# Recognition of a ferredoxin subunit by an antibody Fv

The binder covers a patch of strands and adjoining loops on the nitrite reductase/ring-hydroxylating ferredoxin subunit from Saccharopolyspora, where nonpolar side chains lie among charged groups and accessible backbone. All structures and effects on binding described here are computed predictions, not laboratory measurements.

Target sequence: MVSSEVHPPAESWVEVPGVSDLAQGEIVTTRVAGEFIAVCNADGVVRAFRDECPQCALPIGGGRLLGELLWCAGCVEPFDVPAGGVGRKRARLRLTARSLTVSGGTARIALSA

Starting Fv: VH: EVQLVESGGGLVQPGGSLRLSCAASGFTFSSFAMNWVRQAPGKGLEWVSWIEQKGIIIYYADSVKGRFTISRDNAKNSLSLQMNSLRDEDTAVYYCARELIPNRLPGLDVWGQGTTVTVSS VL: DIQMTQSPSSVSASVGDRVTITCRASQGISKSLAWYQQKPGKAPKFLIYAASSLQSGVPSRFSGSGSGTDFTLTISSLQPEDFATYYCLQGFDFPDTFGGGTKVEIK

Here is the predicted structure of the unmutated complex.
Amino acid sequence: MVSSEVHPPAESWVEVPGVSDLAQGEIVTTRVAGEFIAVCNADGVVRAFRDECPQCALPIGGGRLLGELLWCAGCVEPFDVPAGGVGRKRARLRLTARSLTVSGGTARIALSA
Amino acid sequence: EVQLVESGGGLVQPGGSLRLSCAASGFTFSSFAMNWVRQAPGKGLEWVSWIEQKGIIIYYADSVKGRFTISRDNAKNSLSLQMNSLRDEDTAVYYCARELIPNRLPGLDVWGQGTTVTVSS
Amino acid sequence: DIQMTQSPSSVSASVGDRVTITCRASQGISKSLAWYQQKPGKAPKFLIYAASSLQSGVPSRFSGSGSGTDFTLTISSLQPEDFATYYCLQGFDFPDTFGGGTKVEIK
């Protein structure tokens, strides 16, 4: 199979205004295909995750982003954003990553991650 | 105790402007996405706009894009809808509503009483 | 845009009857559907989220079911206070869209 740009079906991508220029240190939450998604800019690395702490189930978008770490407001687990959301205190914990693309200045998110 | 109260409705001529407000109390306003929903006389409910917790991500119904602006002031626990270039079809009761954030599945769990906007010549 | 087709548009029923209301989505929306009750002159009241989860304080005679495109709200034993118009709402994709409503009339 020719390796090429692989995207979920067009119906599953959601255009998200304001994400392509999201400032460092910001976390925002939106809805994509019936799921809440947190988008964060951790020191220039922009990533999307299901808006749920895997340990305490609180919305992770209500947490605190400090450098590369996204801290859950409930259990205070720091998740390593560039490393795909792996817990730094408890490496068995991991945020659920979601696909994010930026094309032509427009950001789009899908659940196929 | 959880409460949303809309204000700012009134009579306005076509082409005019109006600003609606929604005052929130009894909950942490900044933790919830907020909506405007409207209902024309004798008609069903129509979703108008949505704004996320920090006011960075916003969506509008096609019928109001370019004319209406949703905003929020989390320090004042208030949601606003600036309505410009009003048309007869914008006549409705306007509700603000809080989006429920249970584990993955959205819903509008708290509604205000509504404020009435009448656009007529 | 996802269109929500709600049926019937109205129903007349007696106290104690079982009433079933349906919503059909123009595309799959998983379980991203809520149900609302609205009485004349009042704001809508939230009944059900996630297609089948009952909001706190809602009587157990209300139930919801469905996933994908076909959804049902059931009132197992109609009471006089259930006279109202019922709406479904999808929250899968923006713009969010309501069904056209079902008016339940008690005879």
């Amino acid at each position: 199979m020719v390796s090429s740009e692989v995207h979920p079906p067009a119906e599953s991508w959601v255009e998200v205004p304001g994400v392509s220029d999201l400032a460092q240190g910001e976390i925002v939450t939106t809805r994509v295909a019936g799921e809440f998604i947190a988008v964060c800019n951790a020191d220039g690395v922009v990533r999307a995750f299901r808006d749920e702490c895997p340990q305490c189930a609180l919305p992770i978008g209500g947490g605190r982003l400090l450098g590369e770490l996204l801290w859950c407001a409930g259990c205070v687990e720091p998740f390593d954003v560039p490393a795909g959301g792996v817990g730094r205190k408890r490496a068995r914990l991991r945020l659920t990553a979601r696909s994010l693309t930026v094309s032509g200045g427009t950001a789009r998110i899908a659940l196929s991650a | 105790e959880v409460q949303l109260v809309e204000s700012g409705g009134g009579l306005v001529q076509p082409g005019g402007s109006l600003r609606l407000s929604c005052a929130a109390s009894g909950f942490t306003f900044s933790s919830f996405a907020m909506n405007w929903v409207r209902q024309a006389p004798g008609k069903g409910l129509e979703w108008v706009s949505w704004i996320e917790q920090k006011g960075i991500i916003i969506y509008y119904a096609d019928s109001v894009k370019g004319r209406f602006t949703i905003s929020r002031d989390n320090a004042k626990n208030s949601l606003s809808l600036q309505m410009n270039s009003l048309r007869d079809e914008d006549t409705a009761v306007y509700y603000c509503a809080r989006e429920l954030i249970p584990n993955r599945l959205p819903g509008l769990d708290v509604w205000g009483q509504g404020t009435t906007v009448t656009v007529s010549s | 845009d996802i269109q929500m087709t709600q049926s019937p548009s109205s129903v007349s029923a007696s106290v104690g009857d079982r009433v079933t209301i349906t919503c059909r989505a123009s595309q799959g929306i998983s379980k991203s559907l809520a149900w609302y009750q609205q009485k004349p002159g009042k704001a809508p009241k939230f009944l059900i989220y996630a297609a089948s989860s009952l909001q706190s304080g809602v009587p157990s005679r209300f139930s919801g079911s469905g996933s994908g495109t076909d959804f049902t709200l059931t009132i197992s034993s109609l009471q006089p206070e259930d006279f109202a118009t019922y709406y479904c709402l999808q929250g899968f994709d923006f713009p969010d869209t309501f069904g056209g409503g079902t008016k339940v009339e008690i005879k």

Binder residues carry H: for the heavy chain or L: for the light chain; target residues have no prefix. Numbering runs sequentially along each chain.

## The heavy chain along the strands

The first design is H:K54V + L:F92I. In CDR-H2, H:K54 forms a salt bridge with E26, lies against I27 and hydrogen bonds to its backbone. In CDR-L3, L:F92 rests on A33 and pairs backbone to backbone with A33 and G34. The predicted effect is strongly negative, with no reliable placement on the target. Losing the salt bridge may contribute, though neither replacement is tested alone.

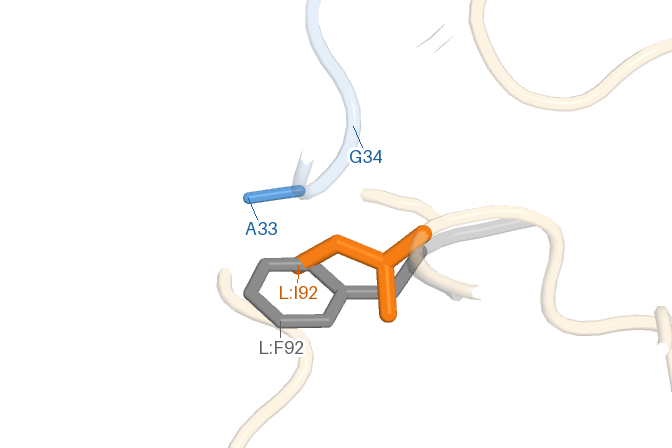
L:F92I beside A33 and G34, overlaid on the earlier pose, with the old side chain gray, the new orange and the target blue. In every panel, a dashed line is a polar contact in that particular model; only those that persist from model to model count as bonds in the text.

Next comes H:I57V + H:N103D. H:I57 sits against V16, P17, V28 and T30, while H:N103 of CDR-H3 grazes E52 and A57. This design is expected to be a much weaker binder than the start, and its position is uncertain. The added carboxylate may be repelled by target E52.

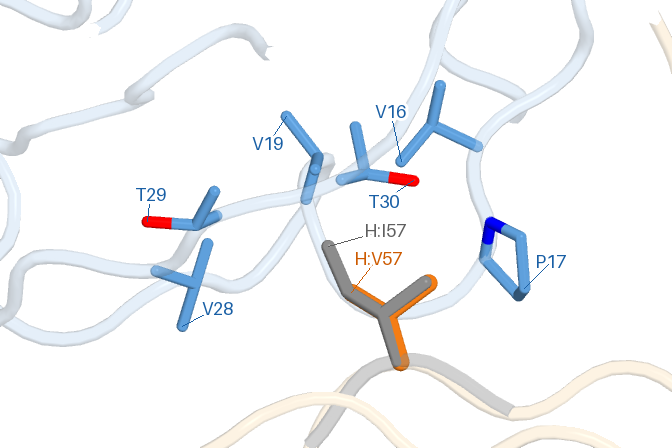
H:I57V overlaid on the earlier pose, near V16, P17, V28 and T30.

H:W50Y + H:L100I alters a tryptophan lying on T30 and a leucine that brushes F36. The predicted effect is negative, and no dependable complex emerges. The smaller ring perhaps covers T30 less well.

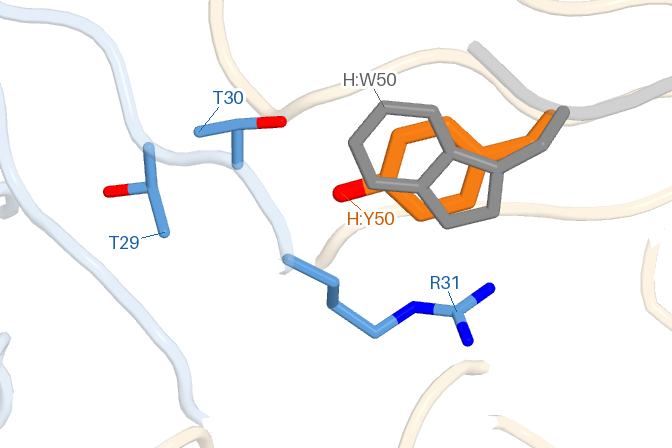
H:W50Y beside T29, T30 and R31.

## Around R31 and the adjoining loop

In H:I56G + L:F92R, the original isoleucine contacts G18 and V28, and the phenylalanine meets A33 and G34. A much weaker binder is expected, without a settled orientation. Both replacements take away hydrophobic side chains, which plausibly costs packing.

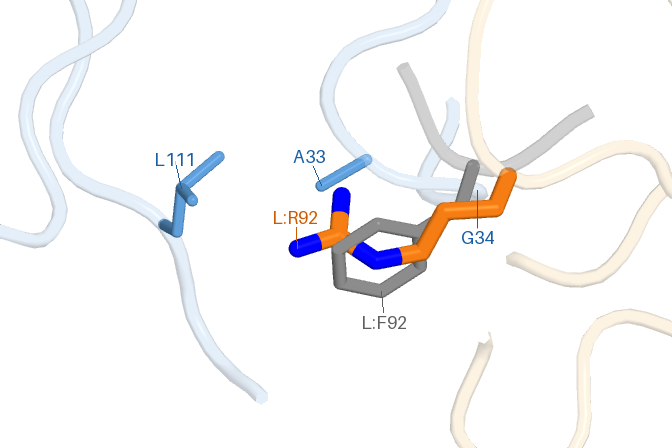
L:F92R with A33, G34 and L111.

H:P106W + L:F92L changes the same light-chain contact along with a CDR-H3 proline resting on R31 and F36. The predicted effect is strongly negative. The new contacts cannot be trusted, but tryptophan may be too bulky for the proline's place.

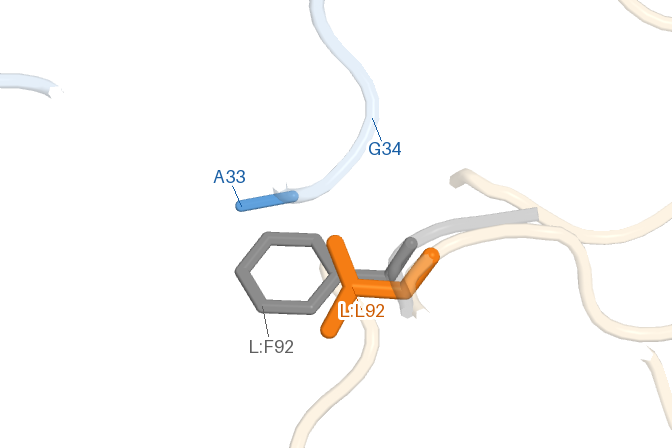
L:F92L next to A33 and G34.

Still from the starting sequence, H:P106V + L:D96Q replaces that proline and an aspartate that forms a salt bridge with R31. The predicted effect is positive, making this the best design so far. H:V106 lies against R31 but not F36, and L:Q96 hydrogen bonds to R31. Elsewhere, H:I56 reaches L22, L:F92 settles against G34 and L:D93 bonds to the A33 backbone. H:E99 loses its packing against R31 and F36 but keeps its salt bridge to R31, which may be why a neutral partner suffices in the light chain. Both replacements are carried forward.

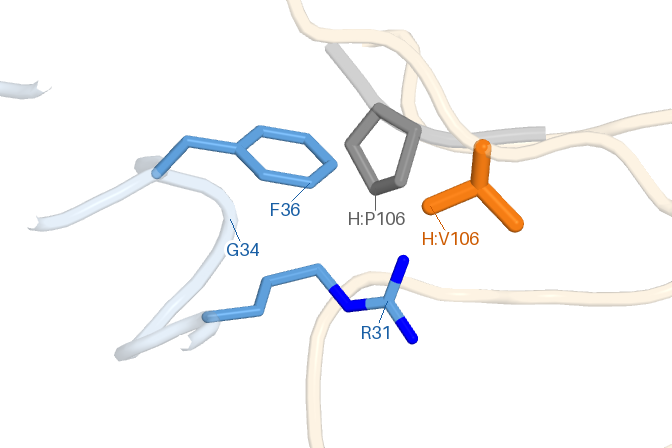
H:P106V among R31, G34 and F36.

## The F36 patch and the flanking contacts

H:I58T + H:I101T + H:R104S puts small hydroxyl side chains where H:I58 skims P17, H:I101 contacts F36, and H:R104 lies across F36 and P59. Against the best design so far, the predicted effect is strongly negative, leaving the binding mode unresolved. Reduced coverage of F36 is a possible cause.

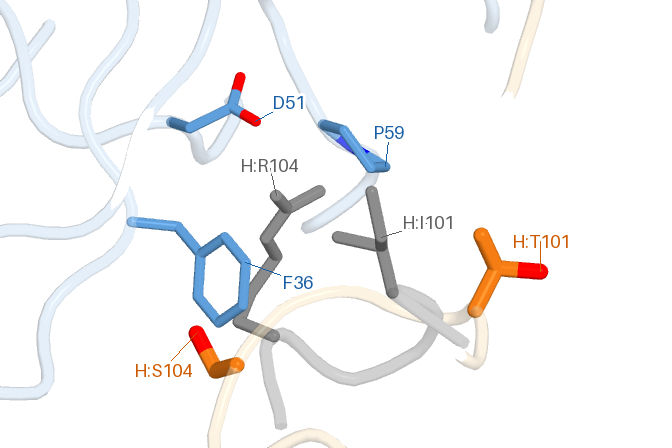
H:R104S and H:I101T overlaid on the earlier pose, near F36, D51 and P59.

The next design is H:I56Y + H:E99L + L:D93P. H:I56 touches G18, L22 and V28, H:E99 pairs with R31, and L:D93 bonds to the A33 backbone. It is expected to be a far weaker binder and has no reliable placement. Leucine removes the remaining acidic partner of R31, a likely penalty, although the other replacements could also contribute.

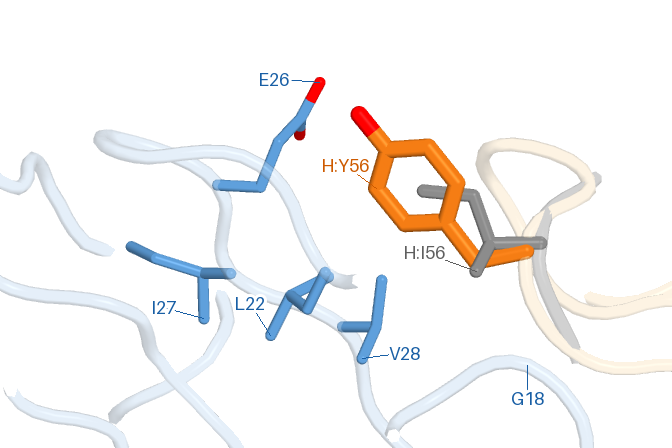
H:I56Y overlaid on the earlier pose, near G18, L22 and V28.

L:S32A + L:F94Y concerns a CDR-L1 serine in glancing contact with G34 and a ring lying against R31. These modest changes have a large negative predicted effect, with no trustworthy complex. The added hydroxyl might fit poorly near R31, but the contacts do not explain the size of the loss.

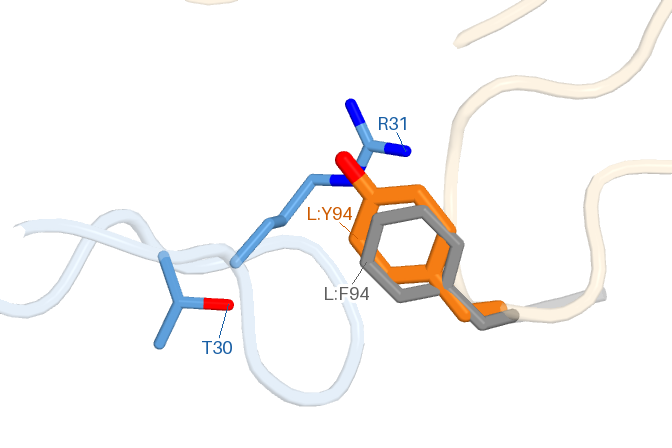
L:F94Y beside T30 and R31.

H:I56N + L:D93L exchanges the isoleucine on G18, L22 and V28 and the aspartate bonded to A33. Much weaker binding is predicted, in an uncertain orientation. The chemistry seems mismatched at both sites: a polar amide faces a nonpolar patch, and the leucine side chain cannot hydrogen bond.

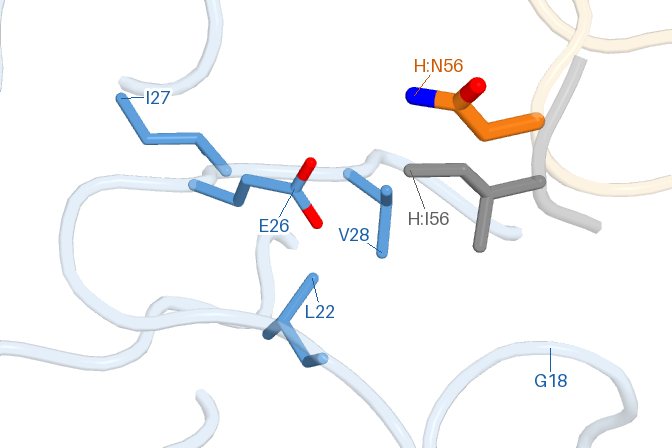
H:I56N near G18, L22 and V28.

In H:E52Y + H:R104L + L:G91D, the outgoing glutamate lies on V28, the arginine covers F36 and P59, and the glycine backbone bonds to R31. The predicted effect is strongly negative, and the interface is undefined. Crowding by tyrosine, or by a side chain where glycine has none, could be responsible.

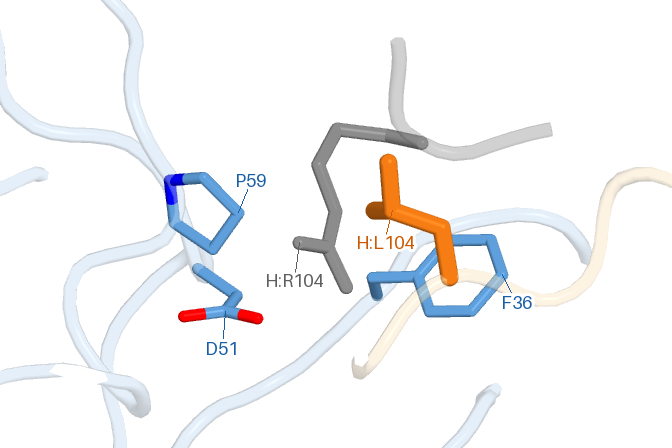
H:R104L overlaid on the earlier pose, near F36, D51 and P59.

H:I57T + L:D93Y replaces an isoleucine now touching V16, V19, V28 and T30, together with the aspartate bonded to A33. This is expected to be a much weaker binder, with no dependable placement. Threonine may be too polar among the valines, and tyrosine may not preserve the aspartate's bond.

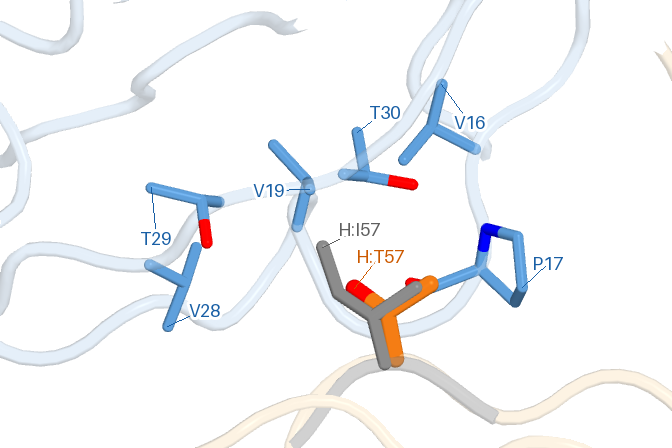
H:I57T overlaid on the earlier pose, among V16, V19, V28 and T30.

H:Q53N + H:R104H + L:S32T involves the glutamine's hydrogen bond to T29, the arginine's packing against F36 and P59, and the serine's light touch on G34. The predicted effect is negative. H:H104 keeps both packing partners, adds D51 and E52, and hydrogen bonds to D51, while L:T32 still grazes G34. The shorter H:N53 has no steady contact, so losing the T29 bond may outweigh what histidine adds.

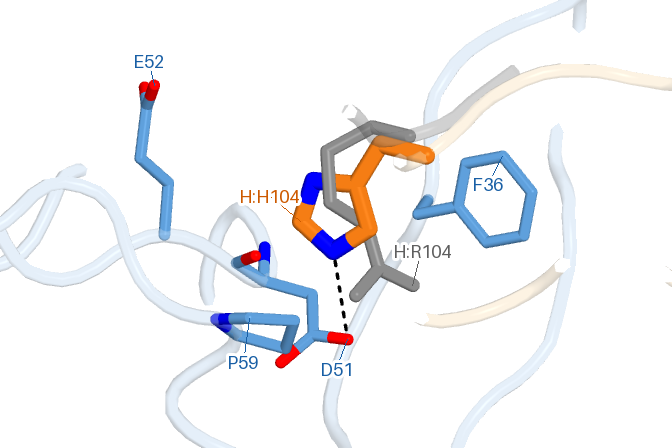
H:R104H with F36, D51, E52 and P59.

## From V28 to the A33 loop

H:E52G + L:F92Y changes the glutamate on V28 and the phenylalanine on A33 and G34. It is expected to be a stronger binder and becomes the best design so far. H:G52 makes no lasting contact, while H:Y59 gains a hydrogen bond to T30. L:Y92 keeps the packing and the G34 backbone bond, and adds a bond to the A33 backbone. Removing a charge beside V28 may let CDR-H2 settle, though the two replacements cannot be separated here.

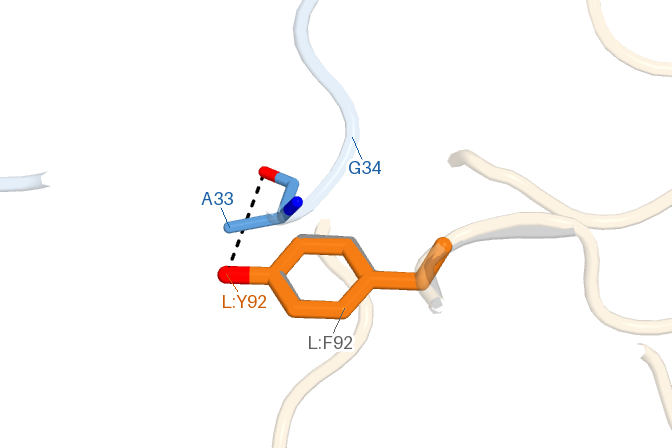
L:F92Y against A33 and G34.

On that background, H:E99Y + H:L105V replaces the salt-bridge partner of R31 and a leucine at the edge of F36. The predicted effect is strongly negative, and no reliable complex forms in the model. As with H:E99L, leaving R31 without a countercharge is a plausible reason.

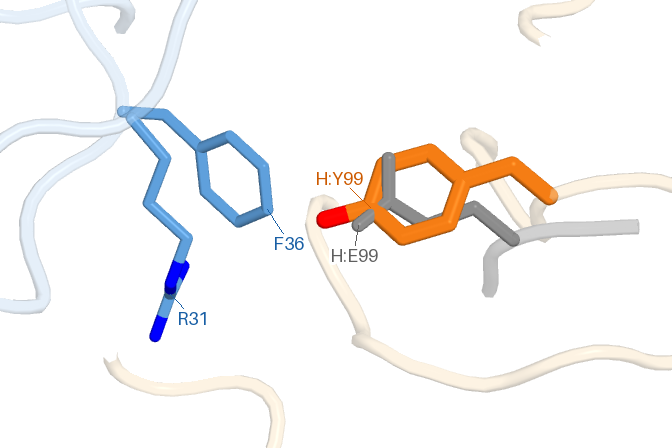
H:E99Y near R31 and F36.

H:I57V + H:L105H + L:Y92F alters the isoleucine on V19, V28 and T30, the leucine brushing F36, and the tyrosine on A33 and G34. The predicted effect is positive, and the replacements are kept. H:V57 retains only V28, H:H105 still just grazes F36, and the restored L:F92 packs and pairs backbones with A33 and G34. H:I56 regains G18 and H:V106 regains R31, so a small repositioning may explain the gain. Valine's acceptability here suggests that the earlier loss with H:I57V arises from H:N103D or from the different background.

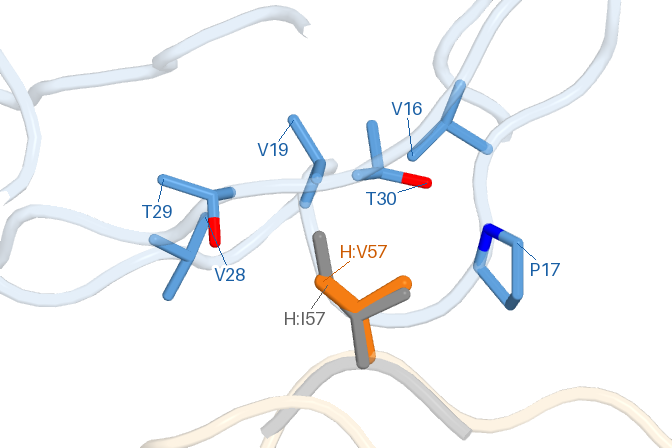
H:I57V with V19, V28 and T30.

## The whole interface

This last design is the best overall and is expected to be a far stronger binder than the start, with a confidently modelled interface. Its net replacements are H:E52G + H:I57V + H:L105H + H:P106V + L:D96Q.

Final Fv: VH: EVQLVESGGGLVQPGGSLRLSCAASGFTFSSFAMNWVRQAPGKGLEWVSWIGQKGIVIYYADSVKGRFTISRDNAKNSLSLQMNSLRDEDTAVYYCARELIPNRHVGLDVWGQGTTVTVSS VL: DIQMTQSPSSVSASVGDRVTITCRASQGISKSLAWYQQKPGKAPKFLIYAASSLQSGVPSRFSGSGSGTDFTLTISSLQPEDFATYYCLQGFDFPQTFGGGTKVEIK

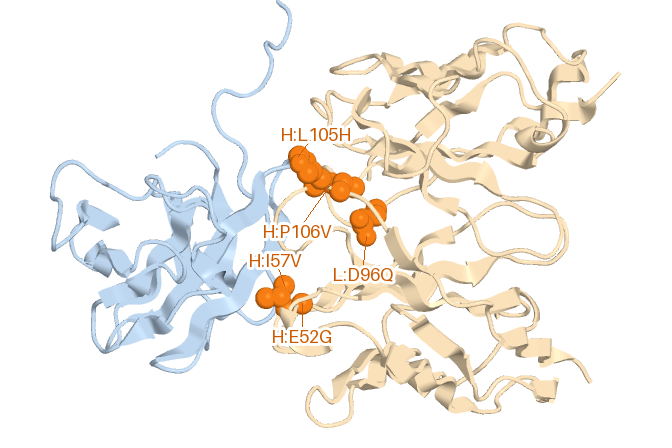
The final complex, with the target pale blue, the binder pale orange and side chains that differ from the start as orange spheres.

The predictions favor surrounding R31 with mixed chemistry: acidic H:E99, the neutral amide of L:Q96, the backbone of L:G91, and nonpolar H:V106 and L:F94. At A33 and G34 they favor an aromatic residue such as L:F92, beside the hydrogen-bonding L:D93.

Along the strands, they favor positive H:K54 opposite E26, aliphatic H:I56 and H:V57 over V28, a minimal residue at H:G52, and hydrogen bonds from H:Q53 to T29 and H:Y59 to T30. Neutral H:N103 bridges T29 and D51 while covering F36 and P59, and H:R104 reaches the A57 backbone.

Designs are predicted to bind more weakly when they remove the charge of H:K54 or H:E99, give up the aliphatic side chains over V28, shorten H:Q53, replace H:R104 or lose the ring of L:F92. Because replacements always come in combination, each of these preferences remains an inference.